# Minibinder design against a DUF4252 domain-containing protein

The target is a DUF4252 domain-containing protein from Segatella salivae.

Target sequence: MKRWLMLALVAFTCSVMFAQNNTDELISQYSKDKHVQYLRVPQFLLKAALTKLKSADAIELAQQVKGVRVLMLDNCGRHKRNSFRKDVNNLLTKGYQEFAKLKDADNDILVLAKGDEKLITEIGVLMTGEKGCKFAQITGEMNPKDISAMVETVMDM

Starting binder sequence: SKEEKTEKAKKLMDKLIEAGITGKAAAKLMNKITDILEEVFEEDPESEEAIEAAARLFPLIPTYLHS

All structures and outcomes here are computed rather than measured, so real binding may differ.

1. The F41Y+E52D change is predicted to help binding. In binder helix 2, Y41 lies against target F44 as the phenylalanine did, and in helix 3 the shorter D52 keeps the salt bridge to target K52. Both replacements preserve the existing chemistry, so the contacts don't explain the gain. Both are carried forward into the parent sequence, meaning the best design so far, against which each new variant is compared.

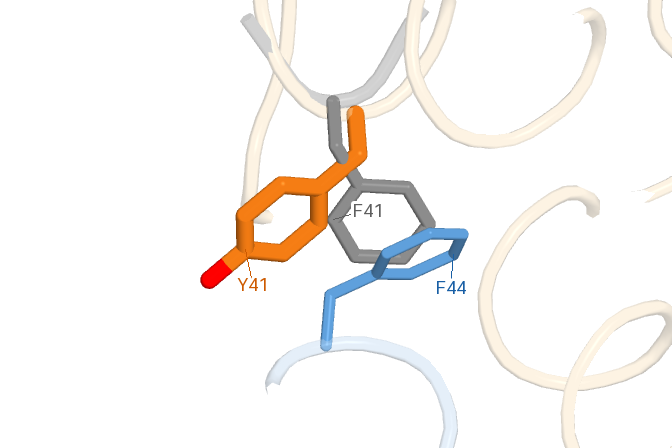
F41Y beside target F44, with the old side chain in gray, the new one in orange and the target in blue. Here and below, any dashes link polar atoms that lie close in one sampled model; the text follows the consensus of the predictions, so the two can differ.

2. The modelled interaction between the target and the A55L+L65F variant suffers. Both helix 3 side chains reach further: L55 adds target A48 to its contact with K52, and F65 adds target V70 and M157 to M72. However, binder L57 leaves target L45 and binder I61 leaves target L39, so the extra bulk may disturb the seating of the helix.

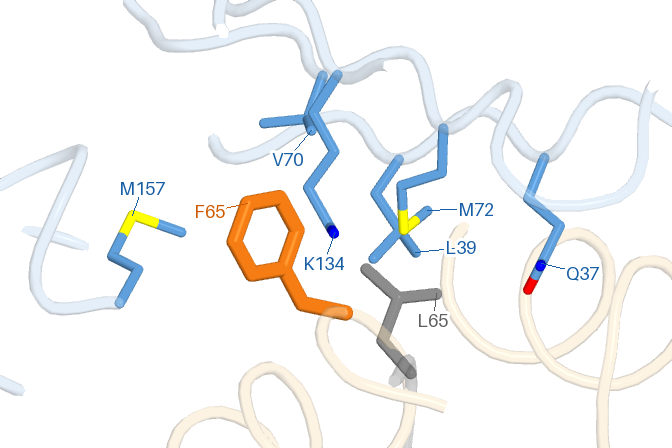
L65F among target Q37, L39, V70, M72, K134 and M157.

3. Y41N+A54K: probably a much worse binder, going by the prediction. Binder Y41 and A54 both rest on target F44, from helices 2 and 3, while neither replacement holds a stable contact. The binder shifts, and its L37, A55 and I61 lose their packing too. The likely problem is offering polar groups to a phenyl ring that favors hydrophobic neighbors.

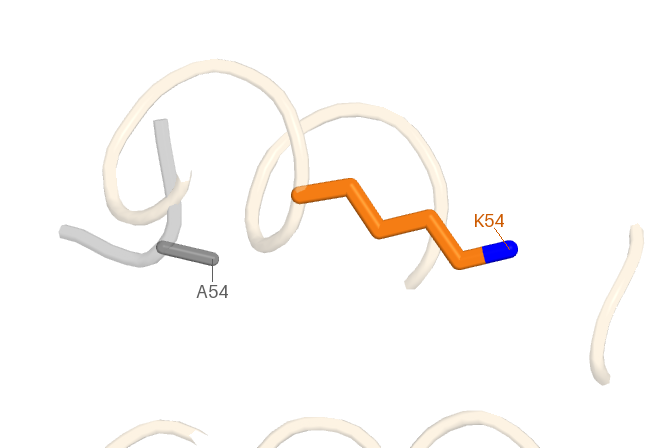
A54K, with the old binder laid onto the new pose.

4. As a variant of the parent sequence, N31Y+I61D is predicted to be a far weaker binder. In the parent, binder N31 hydrogen-bonds to the backbone of target Y38 and R40, and binder I61 contacts target L39 between them. The variant cannot be placed reliably. Losing the amide and putting a charge beside a leucine are both plausible causes.

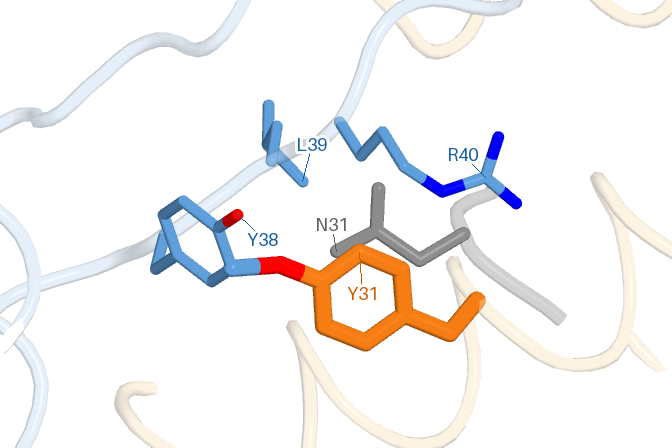
N31Y with target Y38, L39 and R40.

5. The I61Y+L65W change is expected to hurt binding. Binder Y61 keeps target L39, adds V41 and L45, and hydrogen-bonds to the R40 backbone. Binder W65 trades target M72 for V70, M127, K134, A136 and M157. These richer contacts don't explain the loss, though it fits the idea that this end of helix 3 accommodates bulk poorly.

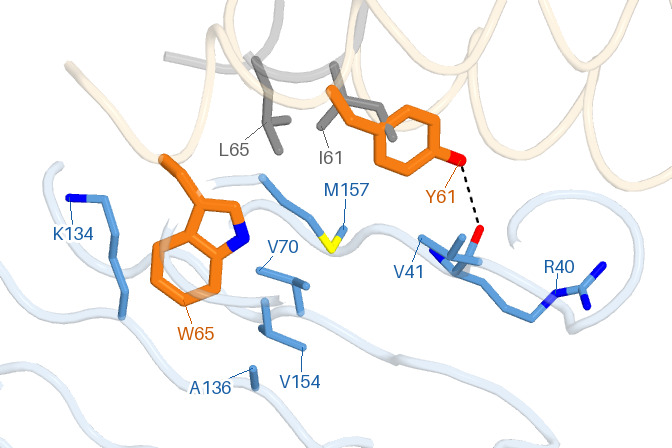
I61Y+L65W near target R40, V41, V70, K134, A136 and M157, with the old binder laid onto the new pose.

6. The predicted interaction between the target and the G23Q+N31T variant suffers badly. Q23, in a binder loop, only grazes target Q37, M72 and N75. T31 loses the asparagine's hydrogen bonds to the target strand and its packing on target L39, while binder K24 lets go of target D33, K34 and V36. This suggests that backbone hydrogen bonds help anchor helix 2, although either replacement could contribute to the loss.

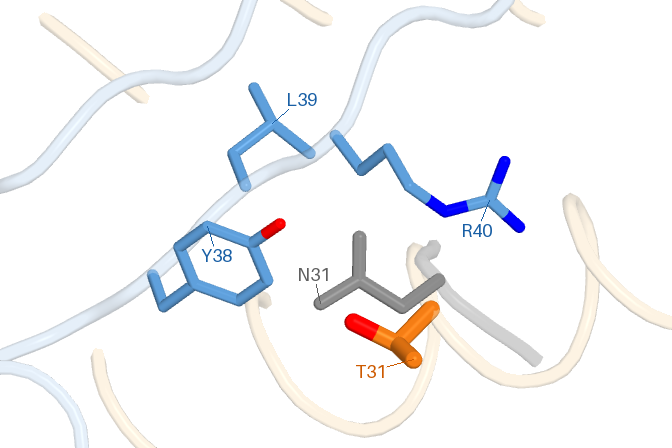
N31T with target Y38, L39 and R40.

7. D52G+A54E: probably a much worse binder, as modelled. The parent uses these positions for the salt bridge to target K52 and for packing against target F44, and the variant has no dependable placement. Glycine removes the charge and tends to loosen a helix, while glutamate would bring a carboxylate to a hydrophobic contact.

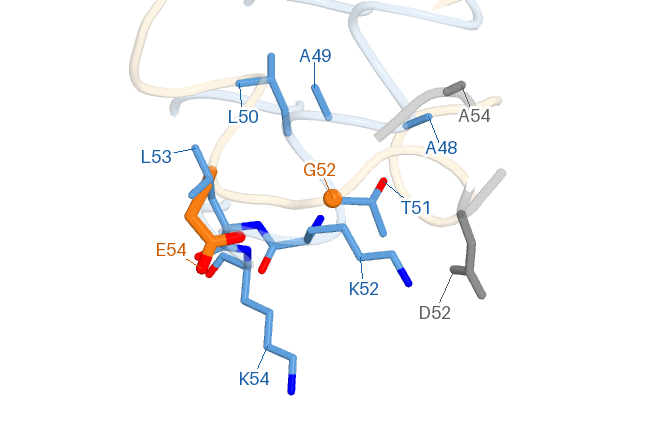
D52G+A54E laid onto the parent's pose, beside target residues A48 through K54.

8. Relative to the parent sequence, A54D+L65Y is a far weaker binder in the prediction. Binder A54 and L65 normally meet target F44 and M72, but the variant's position is too uncertain to read contacts from. A charge at binder position 54 again accompanies a large loss, though the bulkier residue at 65 is also suspect.

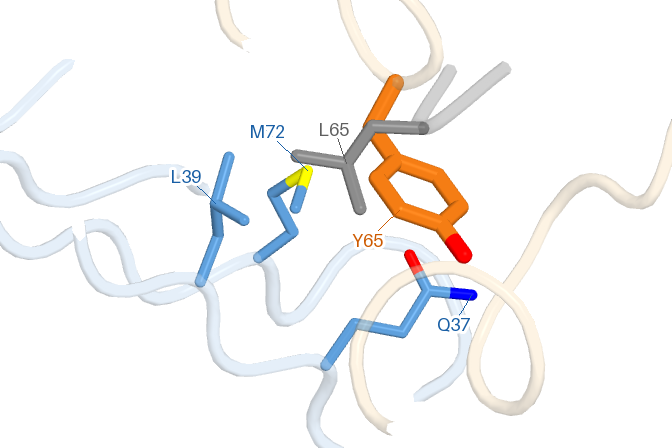
L65Y with target Q37, L39 and M72.

9. The A27K+L57Y change hurts predicted binding. In helix 2, binder A27 only brushes the target strand, whereas K27 hydrogen-bonds to target Q37 and lies along Q37, L39 and M72. In helix 3, Y57 keeps the leucine's contact with target L45. Binder I61 loses target L39, perhaps through crowding, but the contacts offer no clear explanation.

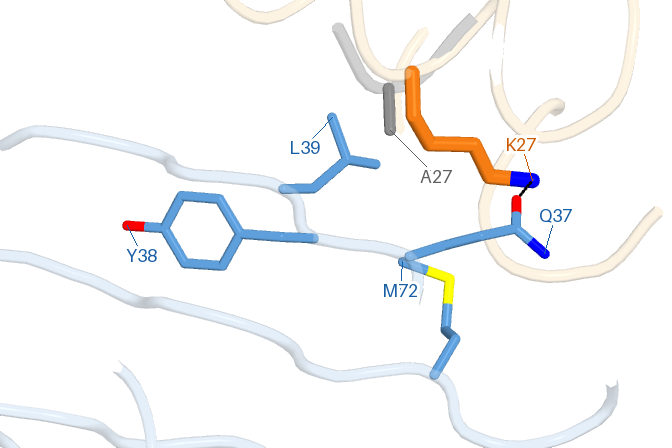
A27K with target Q37, Y38, L39 and M72.

10. The computed interaction between the target and the A27N+F58I variant suffers. Binder N27 makes only glancing contact, much like alanine. Binder F58 spans target L45 and A49, while I58 reaches only A49, and binder I61 again loses target L39. The smaller, branched side chain probably covers the target helix less well than a ring.

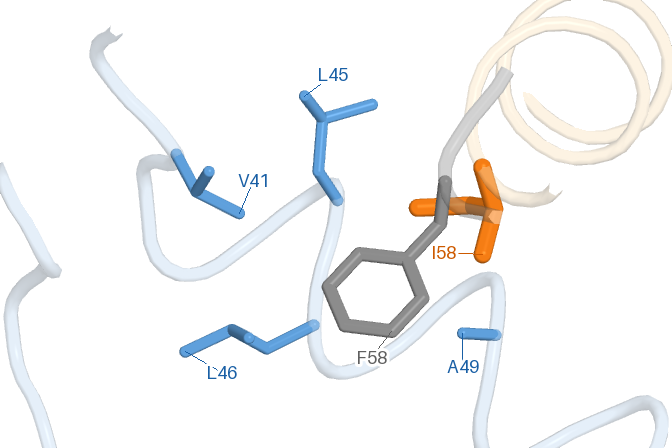
F58I with target V41, L45, L46 and A49.

11. K24T+A54M: likely a much worse binder, according to the prediction. Binder K24 hydrogen-bonds to the backbone of target D33 and V36 and leans on K34, whereas the short T24 bonds only to the K34 backbone. Binder M54 keeps target F44 and adds L45 and A48. The lysine's reach may be missed, or methionine may be too large for its site despite being hydrophobic.

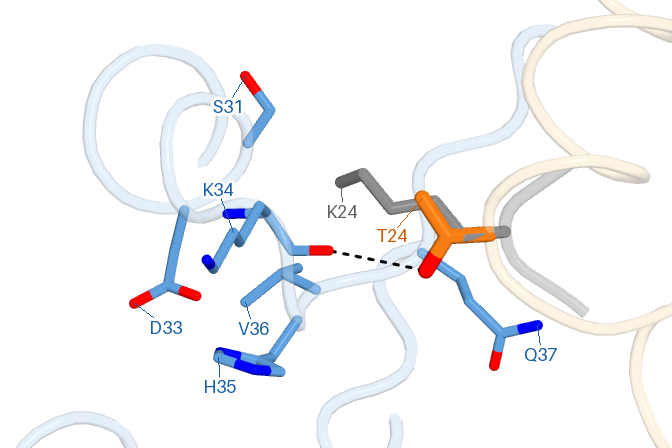
K24T with target S31, D33, K34, H35, V36 and Q37.

12. As a variant of the parent sequence, Y41K+L65A is expected to bind far more weakly. It removes the ring that meets target F44 and trims the leucine that meets target M72. No reliable bound arrangement emerges, plausibly because hydrophobic surface is lost from separate parts of the interface at once.

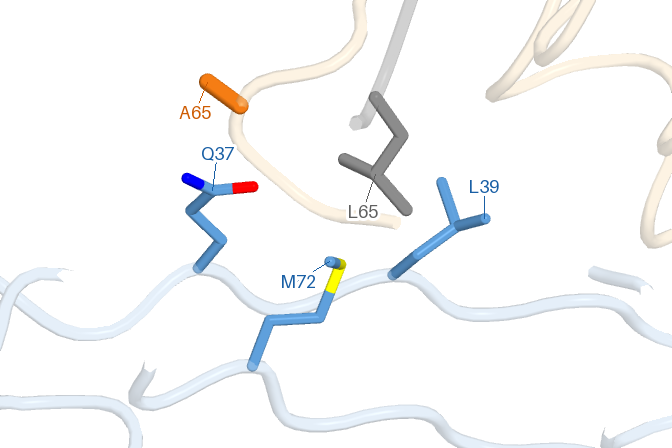
L65A laid onto the parent's pose, with target Q37, L39 and M72.

13. The E38D+P62L change is about neutral for predicted binding. In helix 2, D38 retains the salt bridge to target R40 but gives up the glutamate's packing on target P42 and F44. In helix 3, L62 touches target M157 as proline did. Charge seems to matter more than length at binder position 38. The parent sequence stays as it is.

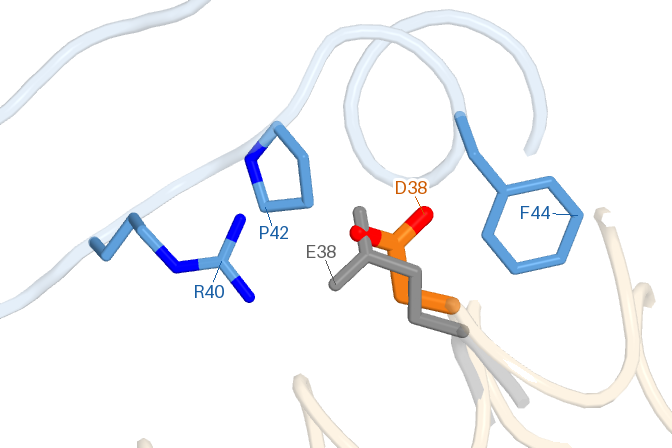
E38D with target R40, P42 and F44.

14. The modelled interaction between the target and the G23F+I61K variant suffers severely. In the parent, binder G23 skims target Q37 and binder I61 sits against target L39; the variant's contacts are unresolved. As in trial 4, a charge at binder position 61 would face hydrophobic surface. The loop may also need glycine's flexibility, which would fit trial 6.

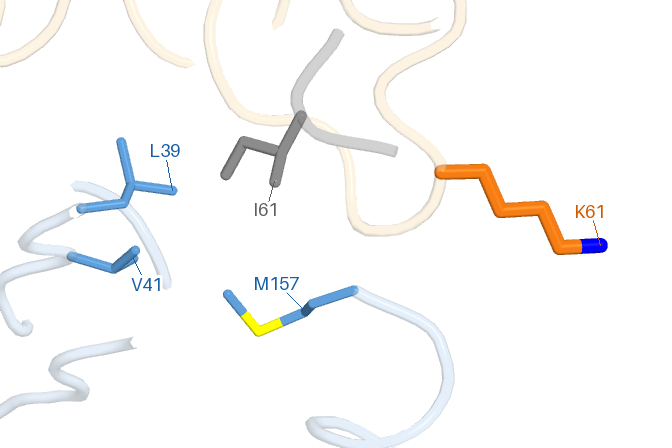
I61K laid onto the parent's pose, with target L39, V41 and M157.

15. S47N+P59S: probably a better binder, going by the prediction. Neither binder position, 47 in a loop or 59 in helix 3, holds a steady target contact before or after, although binder Y64 gains packing on target L39. The effect is presumably indirect. Removing a proline could relax helix 3, but the pair doesn't isolate that. Both replacements join the parent sequence.

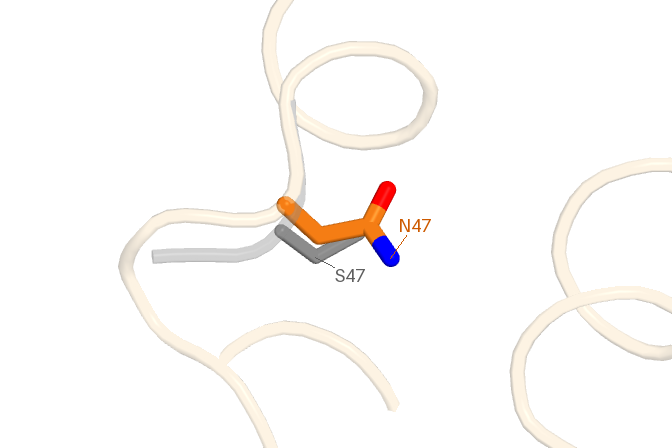
S47N, with no target residue close enough to be drawn.

16. Compared with the new parent sequence, L37V+A54I is predicted to be a far weaker binder. Both positions still touch target F44, but contacts elsewhere on helix 3 fall away: binder I51 loses target A48, binder D52 its salt bridge to target K52, and binder F58 target V41. Given the earlier replacements of binder A54, the simplest inference is that anything larger than alanine fits poorly, charged or not.

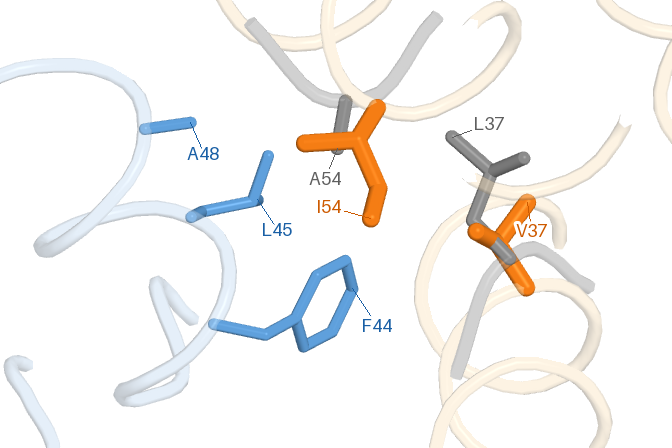
L37V+A54I with target F44, L45 and A48.

17. The F58Y+H66K change is computed to be roughly neutral for binding. Binder Y58 covers target V41, L45, L46 and A49 just as phenylalanine does, supporting the idea that the ring is what counts. Binder H66 only brushes target M157, and K66 has no lasting contact, so little seems to be at stake there. Neither replacement is kept.

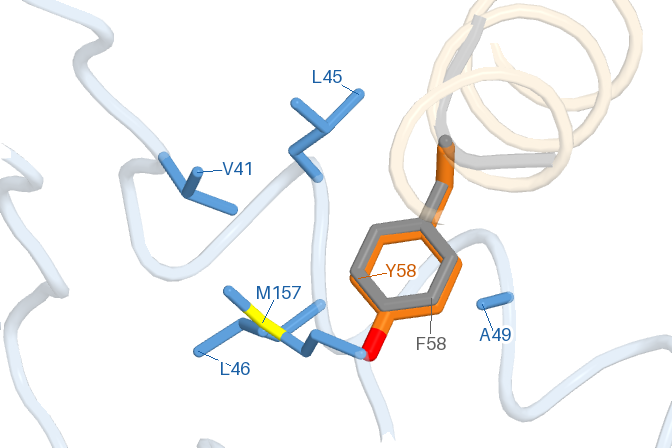
F58Y with target V41, L45, L46, A49 and M157.

18. The predicted interaction between the target and the Y64H+L65I variant suffers. Binder Y64 hydrogen-bonds to target Q37 and packs against Q37, L39 and M72, none of which H64 maintains. At binder position 65 the contact moves from target M157 to M72, and binder I61 and P62 lose target V41 and M157, respectively. Histidine may be too small and polar for this patch, though the branched isoleucine could share the blame.

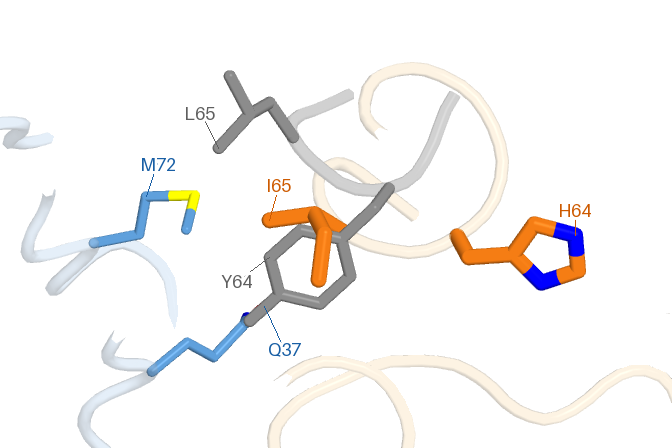
Y64H+L65I with target Q37 and M72, the old binder laid onto the new pose.

19. As a variant of the parent sequence, K24R+Y64F is expected to bind about equally well. Binder R24 keeps the lysine's contacts and adds a hydrogen bond to the backbone of target S31. Binder F64 loses the hydrogen bond to target Q37 but keeps the ring's packing. Unless the effects cancel, the hydroxyl looks dispensable. The parent sequence is retained.

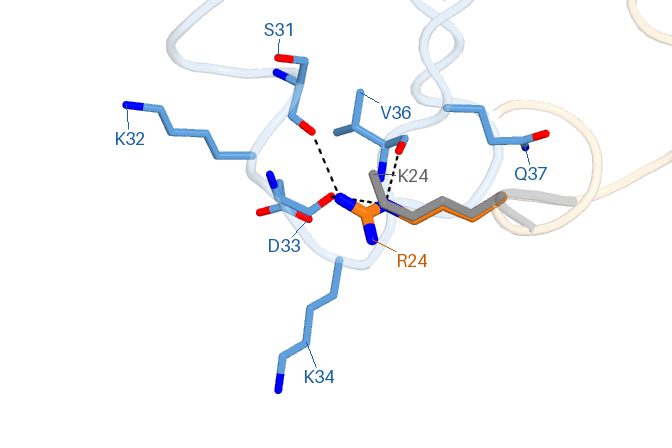
K24R with target S31, K32, D33, K34, V36 and Q37.

The best design overall is F41Y+S47N+E52D+P59S, from trials 1 and 15, and it is predicted to bind far better than the start.

Final binder sequence: SKEEKTEKAKKLMDKLIEAGITGKAAAKLMNKITDILEEVYEEDPENEEAIDAAARLFSLIPTYLHS

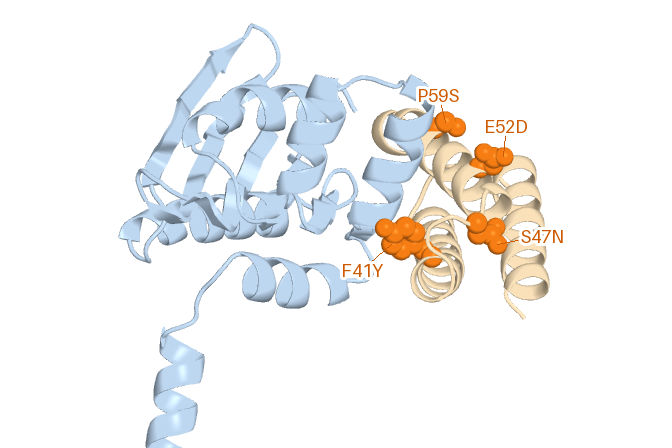
The final complex, with the target in pale blue, the binder in pale orange and the side chains that differ from the start as orange spheres.

The predictions favor a close hydrophobic fit around target F44, supplied by binder T34, L37, an aromatic residue at 41 and alanine at 54. Along helix 3, they favor leucine at 57 against target L45, phenylalanine or tyrosine at 58 across the target helix, and isoleucine at 61 against target L39 and V41. Near the binder's end, they favor tyrosine or phenylalanine at 64 over target Q37, L39 and M72, and leucine at 65 beside target M157.

The favored polar contacts are hydrogen bonds to the target backbone, from binder N31 and a long basic residue at 24. Acidic residues at binder positions 35 and 38 pair with target R40, and another at binder position 52 pairs with target K52. Positions away from the interface can matter too, as S47N+P59S shows.

Because the replacements come in pairs, rules for single positions remain inferences. With that caveat, the predictions argue against enlarging binder A54, replacing G23 or N31, shortening K24, charging position 61, removing the ring at 41 or 58, or swapping out L65. Bulk added for extra contact is also a poor bet, since several variants touch more of this target yet are predicted to bind it less well.